How can a small protein cover a patch of greasy side chains when arginines, acidic residues and exposed backbone lie right beside it? That is the problem posed by this site on a cupin domain-containing protein from Actinomycetota.

Target sequence: MEHWDLQTVELDDRRPRILHSARGEARSILIGLAAGEAMQDHQVHERAYVVVIAGEVDLAGTTGGPGLAAVFEPNERHAVKAVTDARLLLVLAPWPGDGHPGTRDA

Starting minibinder, 82 residues: SYYNEILDLLELLAYIQMNLGPAGAKKISDKAIEKMREDLRKNLKEIVKEYEKKGIKISKKDYEKLLDEGDKIVKKLVKENQ

A model of the two together, with the target as the first chain:
Amino acid sequence: MEHWDLQTVELDDRRPRILHSARGEARSILIGLAAGEAMQDHQVHERAYVVVIAGEVDLAGTTGGPGLAAVFEPNERHAVKAVTDARLLLVLAPWPGDGHPGTRDA
Amino acid sequence: SYYNEILDLLELLAYIQMNLGPAGAKKISDKAIEKMREDLRKNLKEIVKEYEKKGIKISKKDYEKLLDEGDKIVKKLVKENQ
């Protein structure tokens, strides 16, 4: 079993930190944002789950703190803006999604 | 192959980093580019540790190739954002 305390695990100034990734399953990433920073309007090929771990964010137009979560459809564009210093858990599943370069033969 | 899986992870991490920044920022600075490269190297070390826990050893040759690919990924993303 692997585990982390997402509120305290070291990011070492790495804003995205891979937590776990398994092909055919899911990919989980911890993202740190400073107050006033944004993940600009973007999309991924996978269904994306976003969970606010710490701080307050505007998550695709909904403002909230720890426990706020959303699910985005594959290729749905979305943006996140940090109101305070914040941490987000991003889970992409199934990984890789349709159309992702990693779905091609190795 | 573990090599292509790791490459995909590096591409995702770089993409996330390129899209982070002050709201409305238009251009990434040279300092931010160097930080992206350093952060990718740190993330690569963590990825290698995770694969080794699963019993997949990453050769020194592949590790060095992945470092080079990380630099190429950053250069490509910077060029695409200019």

All structures and outcomes here come from computational prediction and scoring of the interface, not from measurement. Each trial alters the template, the best design so far, and its swaps carry forward only if it ranks better.

## Trial 1: L12N

Binder L12, in the first helix, rests against target R27, I29 and L92. What does L12N do?

Predicted affinity rises, and this becomes the template. N12 hydrogen-bonds to target R27 and touches W95, while binder D8 gains a salt bridge to R27. A polar neighbour probably suits that arginine better than leucine does.

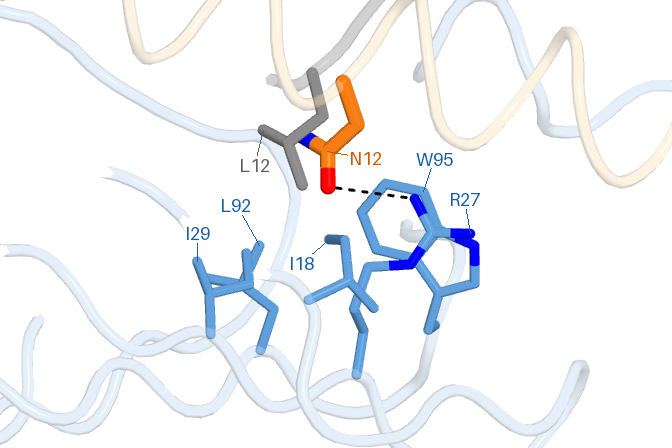
L12N near target I18, R27, I29 and W95, with the old side chain gray, the new orange and target residues blue. The close-ups each come from a single predicted structure, whose polar contacts are dashed; the text counts only contacts that most of the models share.

## Trial 2: N43E

In the binder's second helix, N43 hydrogen-bonds to the backbone of target P16. How does N43E fare?

It ranks far worse, with no reliable binding arrangement. Glutamate cannot donate a hydrogen bond as asparagine does, which may be the cause.

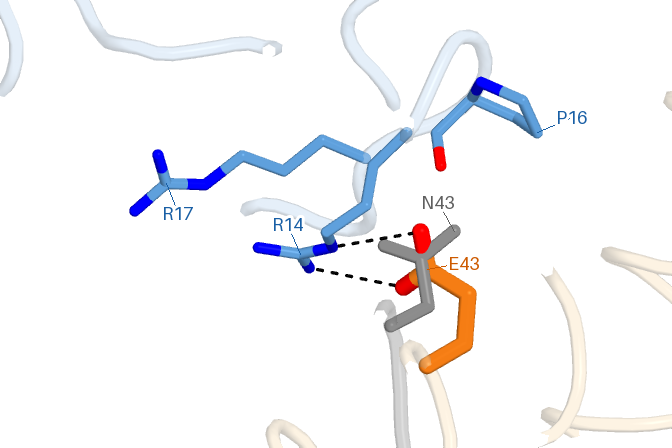
N43E beside target R14, P16 and R17.

## Trial 3: L9D/Y15F/G21K

Binder L9 touches target I18, while binder Y15 and G21 hydrogen-bond to the target backbone at Q43 and A38, respectively. What follows from L9D/Y15F/G21K?

The variant is predicted to bind more weakly. D9 bridges to target R27 as binder D8 lets go, F15 loses the hydrogen bond, and K21 adds contact with target Q40. Either loss could matter, but no swap is isolated.

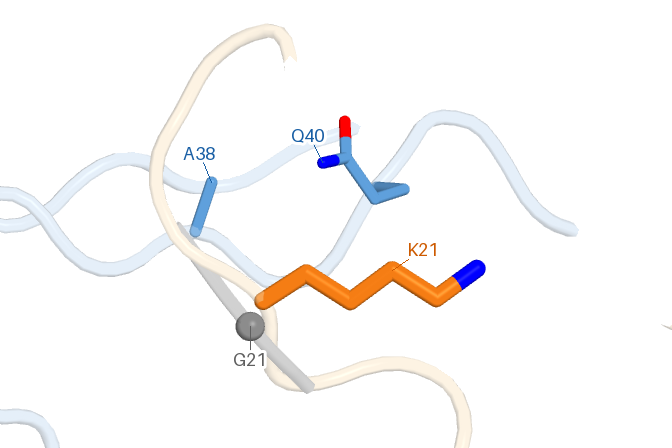
G21K beside target A38 and Q40.

## Trial 4: Q17Y

Q17, in the binder's first helix, lies against target P16. Does Q17Y change the ranking?

It ranks worse. Tyrosine still meets P16, and binder E46 gains contact with target R14, so the contacts leave the decline unexplained.

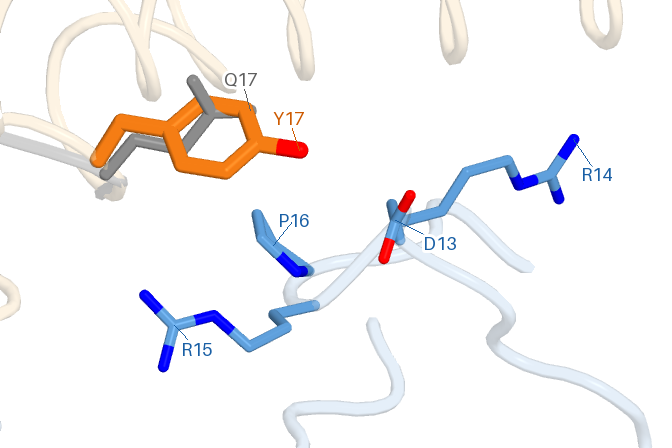
Q17Y near target D13, R14, R15 and P16.

## Trial 5: L9Y/L13V/Y15N

Binder L9 and L13 cover target I18, L13 also meets P16, and binder Y15 bonds to the target's Q43 backbone. What comes of L9Y/L13V/Y15N?

It falls far behind in the prediction, with no dependable placement. Reshaping both leucines may spoil the hydrophobic fit, though Y15N could also contribute.

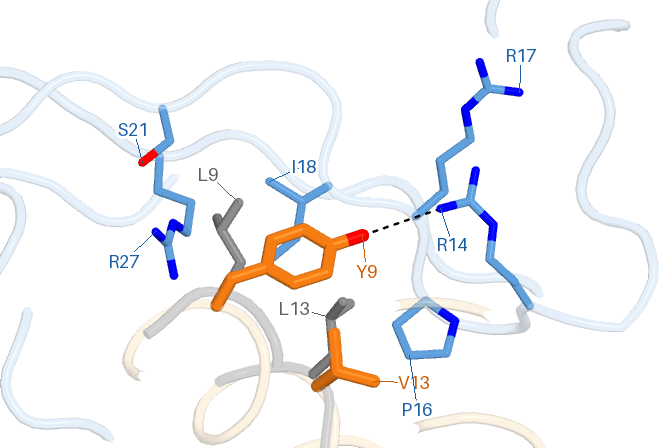
L9Y/L13V near target P16, I18 and R27.

## Trial 6: N19H/P22H/K42H

The backbones of binder N19 and P22 bond to target Q40. N19 also touches target H42, and binder K42 meets target D12. What about N19H/P22H/K42H?

The ranking drops sharply, and no convincing complex emerges. The rings may disturb backbone pairing, but their effects cannot be separated.

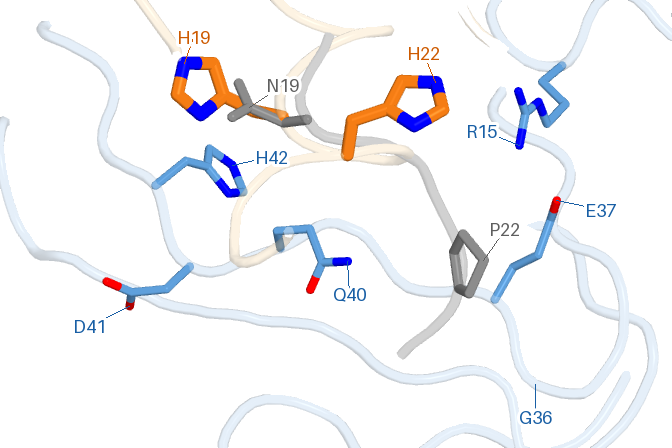
N19H/P22H, laid onto the earlier pose, near target G36, E37, Q40 and H42.

## Trial 7: L20M

On the binder's short strand, L20 contacts target M39. How does L20M compare?

It is predicted to bind more tightly and becomes the template. M20 reaches target I31, L33 and M39, and binder I16 now meets M39 too. The flexible, unbranched chain probably fits this hydrophobic cluster better.

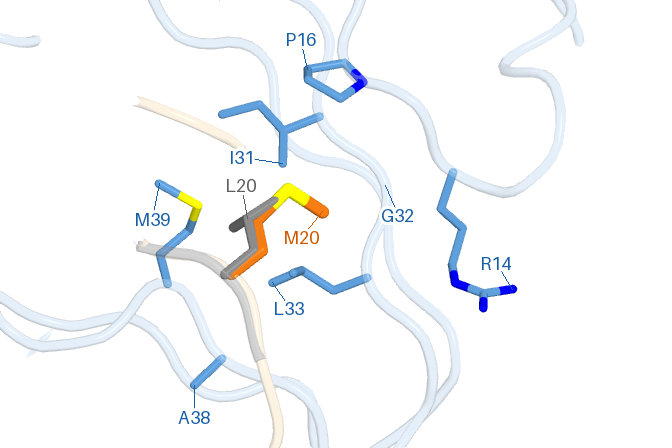
L20M among target I31, L33 and M39.

## Trial 8: D8L/M20G/D39Y

Binder D8 pairs with target R27, binder M20 sits in the hydrophobic cluster, and binder D39 touches target R15. Where does D8L/M20G/D39Y land?

It ranks far worse. The binder docks differently, with L8 at target E37, Y39 at target Q43, H45 and P101, and G20 making little contact. Removing a salt bridge and a hydrophobic anchor together plausibly undoes the earlier arrangement.

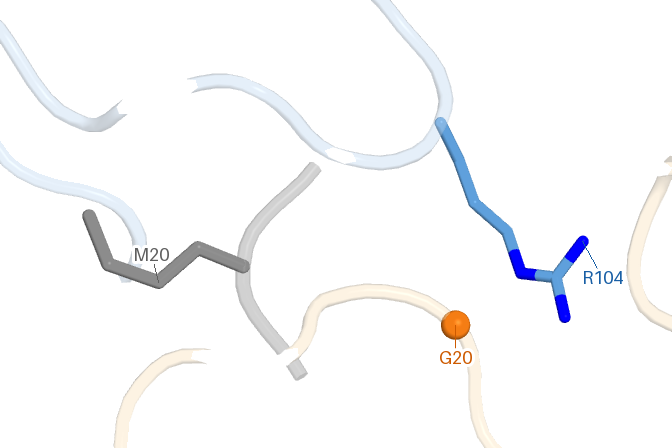
M20G near target R104, with the old binder laid onto the new pose.

## Trial 9: E46V

From the binder's second helix, E46 forms a salt bridge with target R15. What is the effect of E46V?

Predicted affinity falls. Valine only grazes R15, and binder K42 shifts its salt bridge from target D12 to D13. Losing the charge pair with R15 is the likely cost.

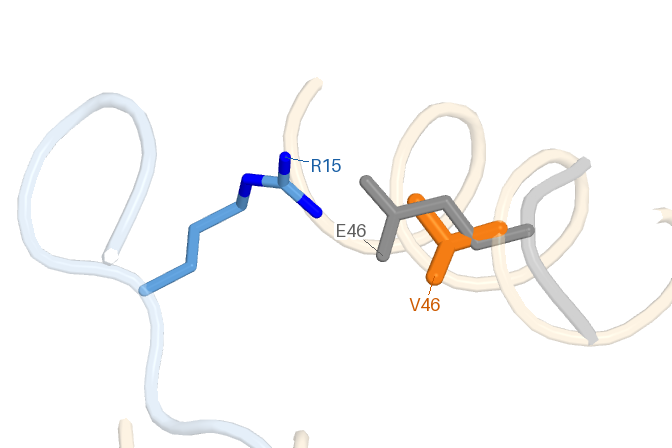
E46V beside target R15.

## Trial 10: N12E/A23S/G24D

Binder N12 bonds to target R27. In the binder's loop, A23 pairs backbones with target G36, and G24 skims target Q40. How does N12E/A23S/G24D do?

It comes out behind in the prediction, although E12 bridges to R27 and S23 adds a bond to G36. D24 finds no lasting partner, and binder K42 loses its bridge to target D12. Burying charge against target I18 and I29 might be costly, but that effect is not isolated.

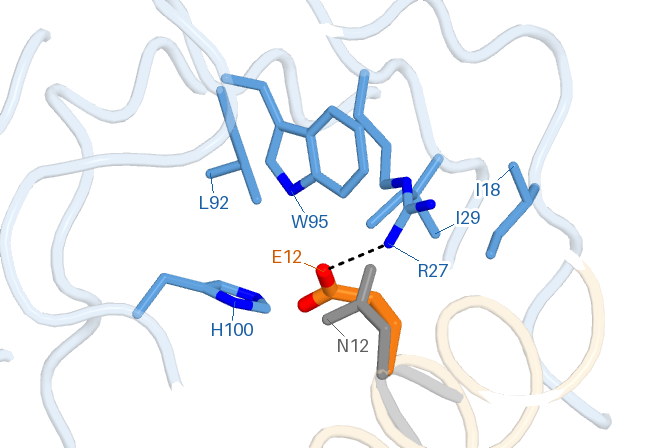
N12E near target I18, R27 and I29.

## Trial 11: N43W

In this template, binder N43 hydrogen-bonds to target R15. What happens with N43W?

Predicted binding is much weaker. Tryptophan lies against target R15 and P16 and bonds to the P16 backbone, but binder I16 and M20 both lose target M39. Its bulk may shift the binder away from that residue.

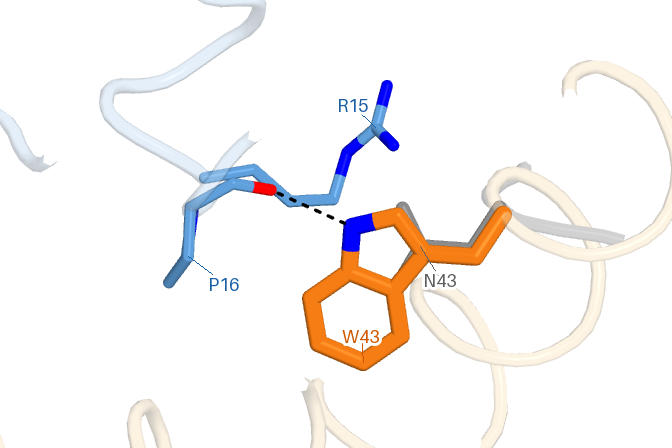
N43W beside target R15 and P16.

## Trial 12: D8S

D8, in the binder's first helix, makes a salt bridge to target R27. How does D8S rank?

It ranks about the same, so the template stays. Serine hydrogen-bonds to R27, while binder E5 gains bridges to target R23 and R27 and a bond to S21, apparently compensating.

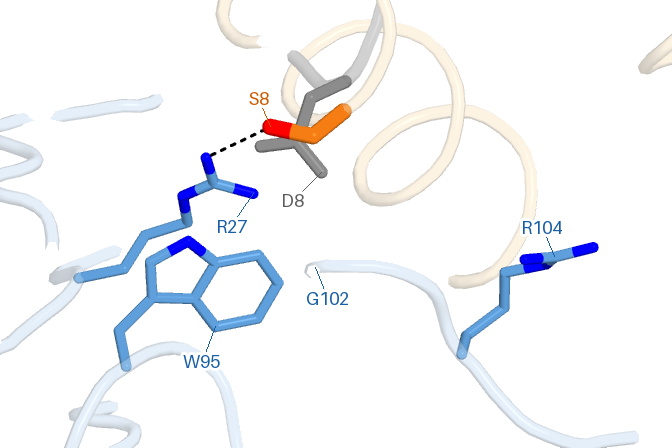
D8S near target R27, W95 and R104.

## Trial 13: N12T

Binder N12 also hydrogen-bonds to target R27. What does N12T bring?

Predicted affinity barely moves, and the swap is not kept. Threonine preserves the bond and touches target I18, suggesting that either small, neutral polar residue serves.

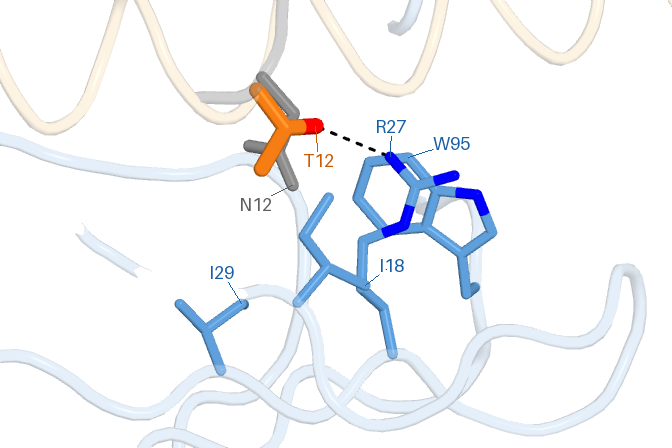
N12T near target I18, R27, I29 and W95.

## Trial 14: G21V/D39E/N43F

Binder G21 pairs backbones with target A38, while binder D39 and N43 engage target R15. What results from G21V/D39E/N43F?

The design ranks far worse and cannot be placed with confidence. Given the single swaps at binder position 43, N43F is a suspect, though the others may share responsibility.

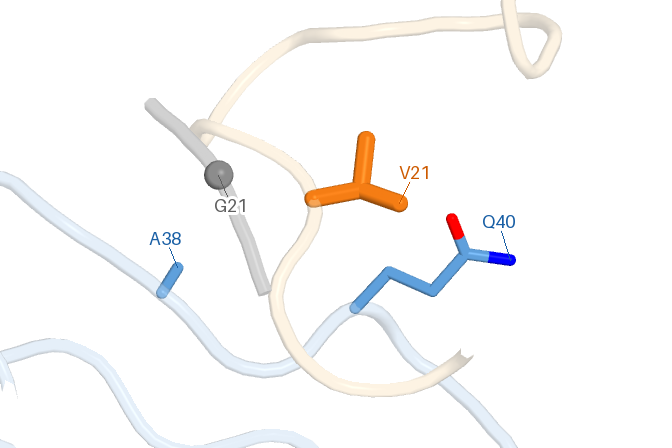
G21V beside target A38 and Q40.

## Trial 15: D39T

D39, in the binder's second helix, leans on target R15. How does D39T fare alone?

It is predicted to bind more weakly. Threonine still touches R15, but binder M20 loses target M39 and binder K35 loses its bond to the target's D13 backbone. An acid near R15 may help position the binder.

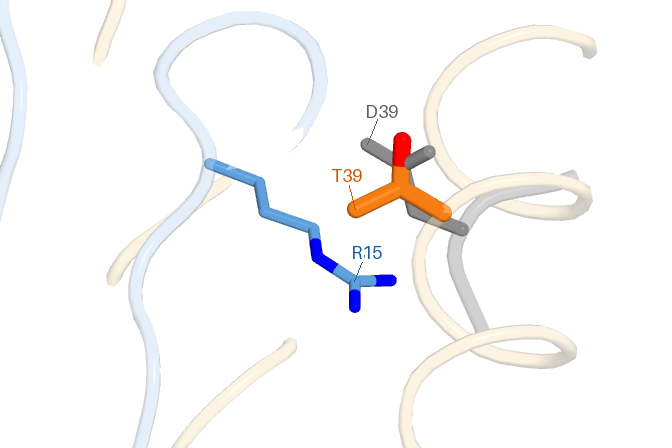
D39T beside target R15.

## Trial 16: M20W/A23Y/A25E

Binder M20 contacts target I31, L33 and M39, and the backbones of binder A23 and A25 bond to target G36 and Q40. What does M20W/A23Y/A25E do?

It trails far behind in the prediction, without a credible docking. Tryptophan may overfill the cluster, although the loop swaps cloud that reading.

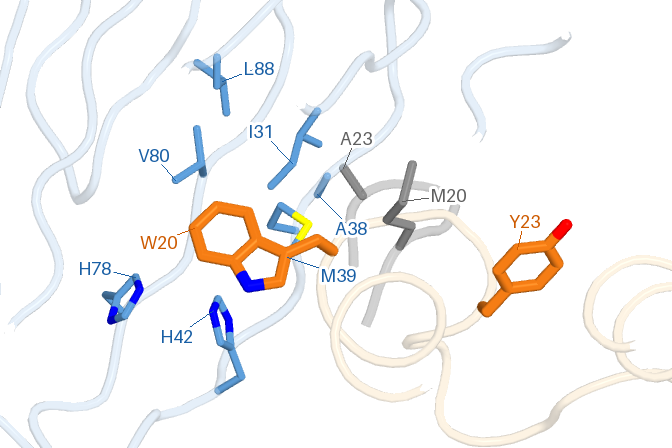
M20W/A23Y, laid onto the earlier pose, near target I31, A38 and M39.

## Trial 17: L9R/G21R/Y51F

Binder L9 touches target I18, binder G21 pairs with target A38, and binder Y51 has no consistent target partner. Where does L9R/G21R/Y51F rank?

It ranks better and becomes the template. R9 keeps I18 despite the like charge of nearby target R27, which gains a bridge from binder E5. R21 keeps the backbone bond and lies against target Q40, while F51 stays off the interface. The added contacts may help, but no single swap can be credited.

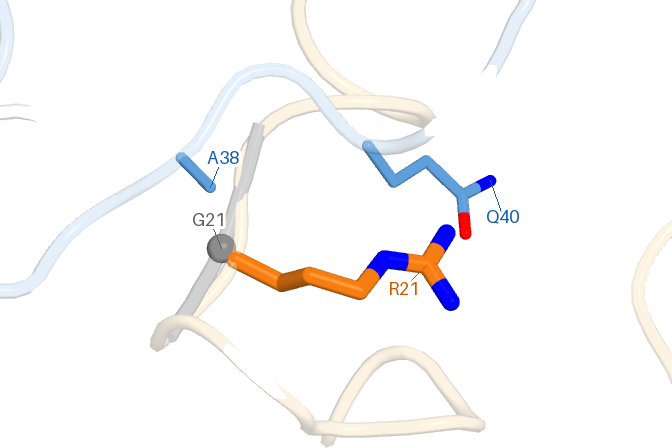
G21R beside target A38 and Q40.

## Trial 18: I16L/P22K/E46Q

Binder I16 nestles among target P16, I29, I31 and M39. Binder P22 brushes target G36 and E37, and binder E46 bridges to target R15. What follows from I16L/P22K/E46Q?

Predicted affinity falls steeply. L16 misses I31, K22 has no stable partner, and Q46 lacks the bridge. Binder N19 and R21 also lose their backbone pairing, so several losses probably combine.

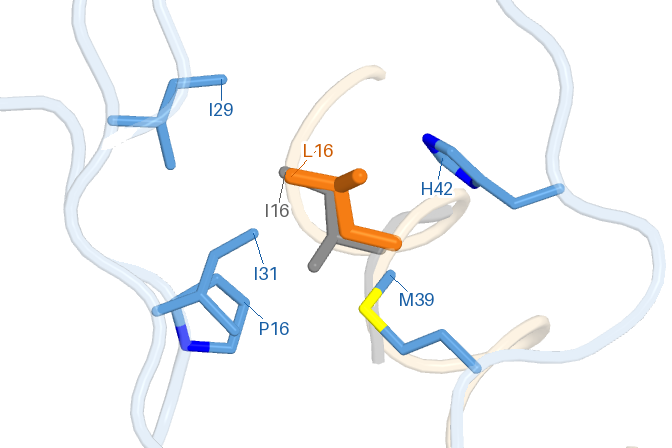
I16L among target P16, I29, I31 and M39.

## Trial 19: N4Y/Y15E/K75E

Binder N4 lightly touches target D105 and A106, binder Y15 grazes target H42 and Q43, and binder K75, in the third helix, has no regular target contact. Does N4Y/Y15E/K75E matter?

It comes out ahead in the prediction and is kept. None of the new residues holds a target contact, so the contacts do not explain the gain.

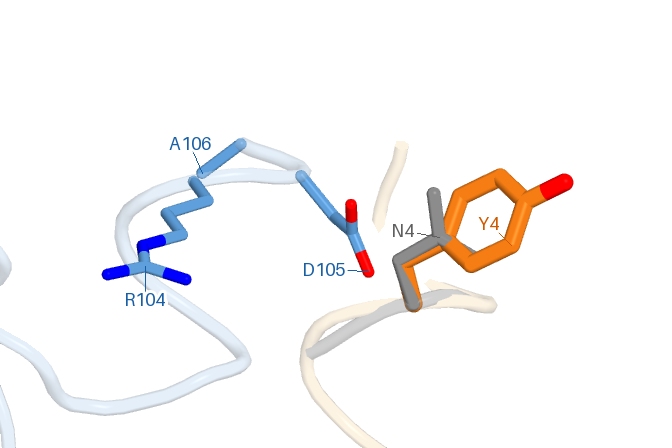
N4Y near target R104, D105 and A106.

## What this target wants

The best design combines L12N, L20M, L9R/G21R/Y51F and N4Y/Y15E/K75E. It ranks far better than the start, with a confidently predicted interface.

Final sequence: SYYYEILDRLENLAEIQMNMRPAGAKKISDKAIEKMREDLRKNLKEIVKEFEKKGIKISKKDYEKLLDEGDKIVEKLVKENQ

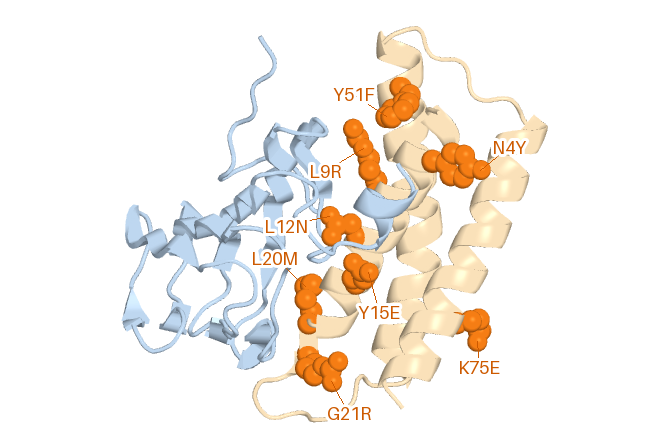
The final complex, with the target pale blue, the binder pale orange and changed side chains as orange spheres.

The predictions favor a hydrophobic centre: binder L13 over target P16 and I18, binder I16 against target I29 and I31, and a flexible methionine at binder position 20 reaching target L33 and M39. Alongside, binder positions 19, 21 and 23 pair backbones with target Q40, A38 and G36.

Around that centre they favor polar partners for the arginines. Target R27 suits asparagine or threonine at binder position 12, aspartate or serine at 8, and a nearby acid such as binder E5. Target R15 suits binder D39, N43 and E46.

The predictions argue against replacing binder N43, removing the acids facing target R15, or putting tyrosine at binder position 17. Glycine or tryptophan at position 20 also looks risky, though each appears only with other swaps. A new contact tends to be a poor trade when it loosens the hydrophobic centre or the backbone pairing.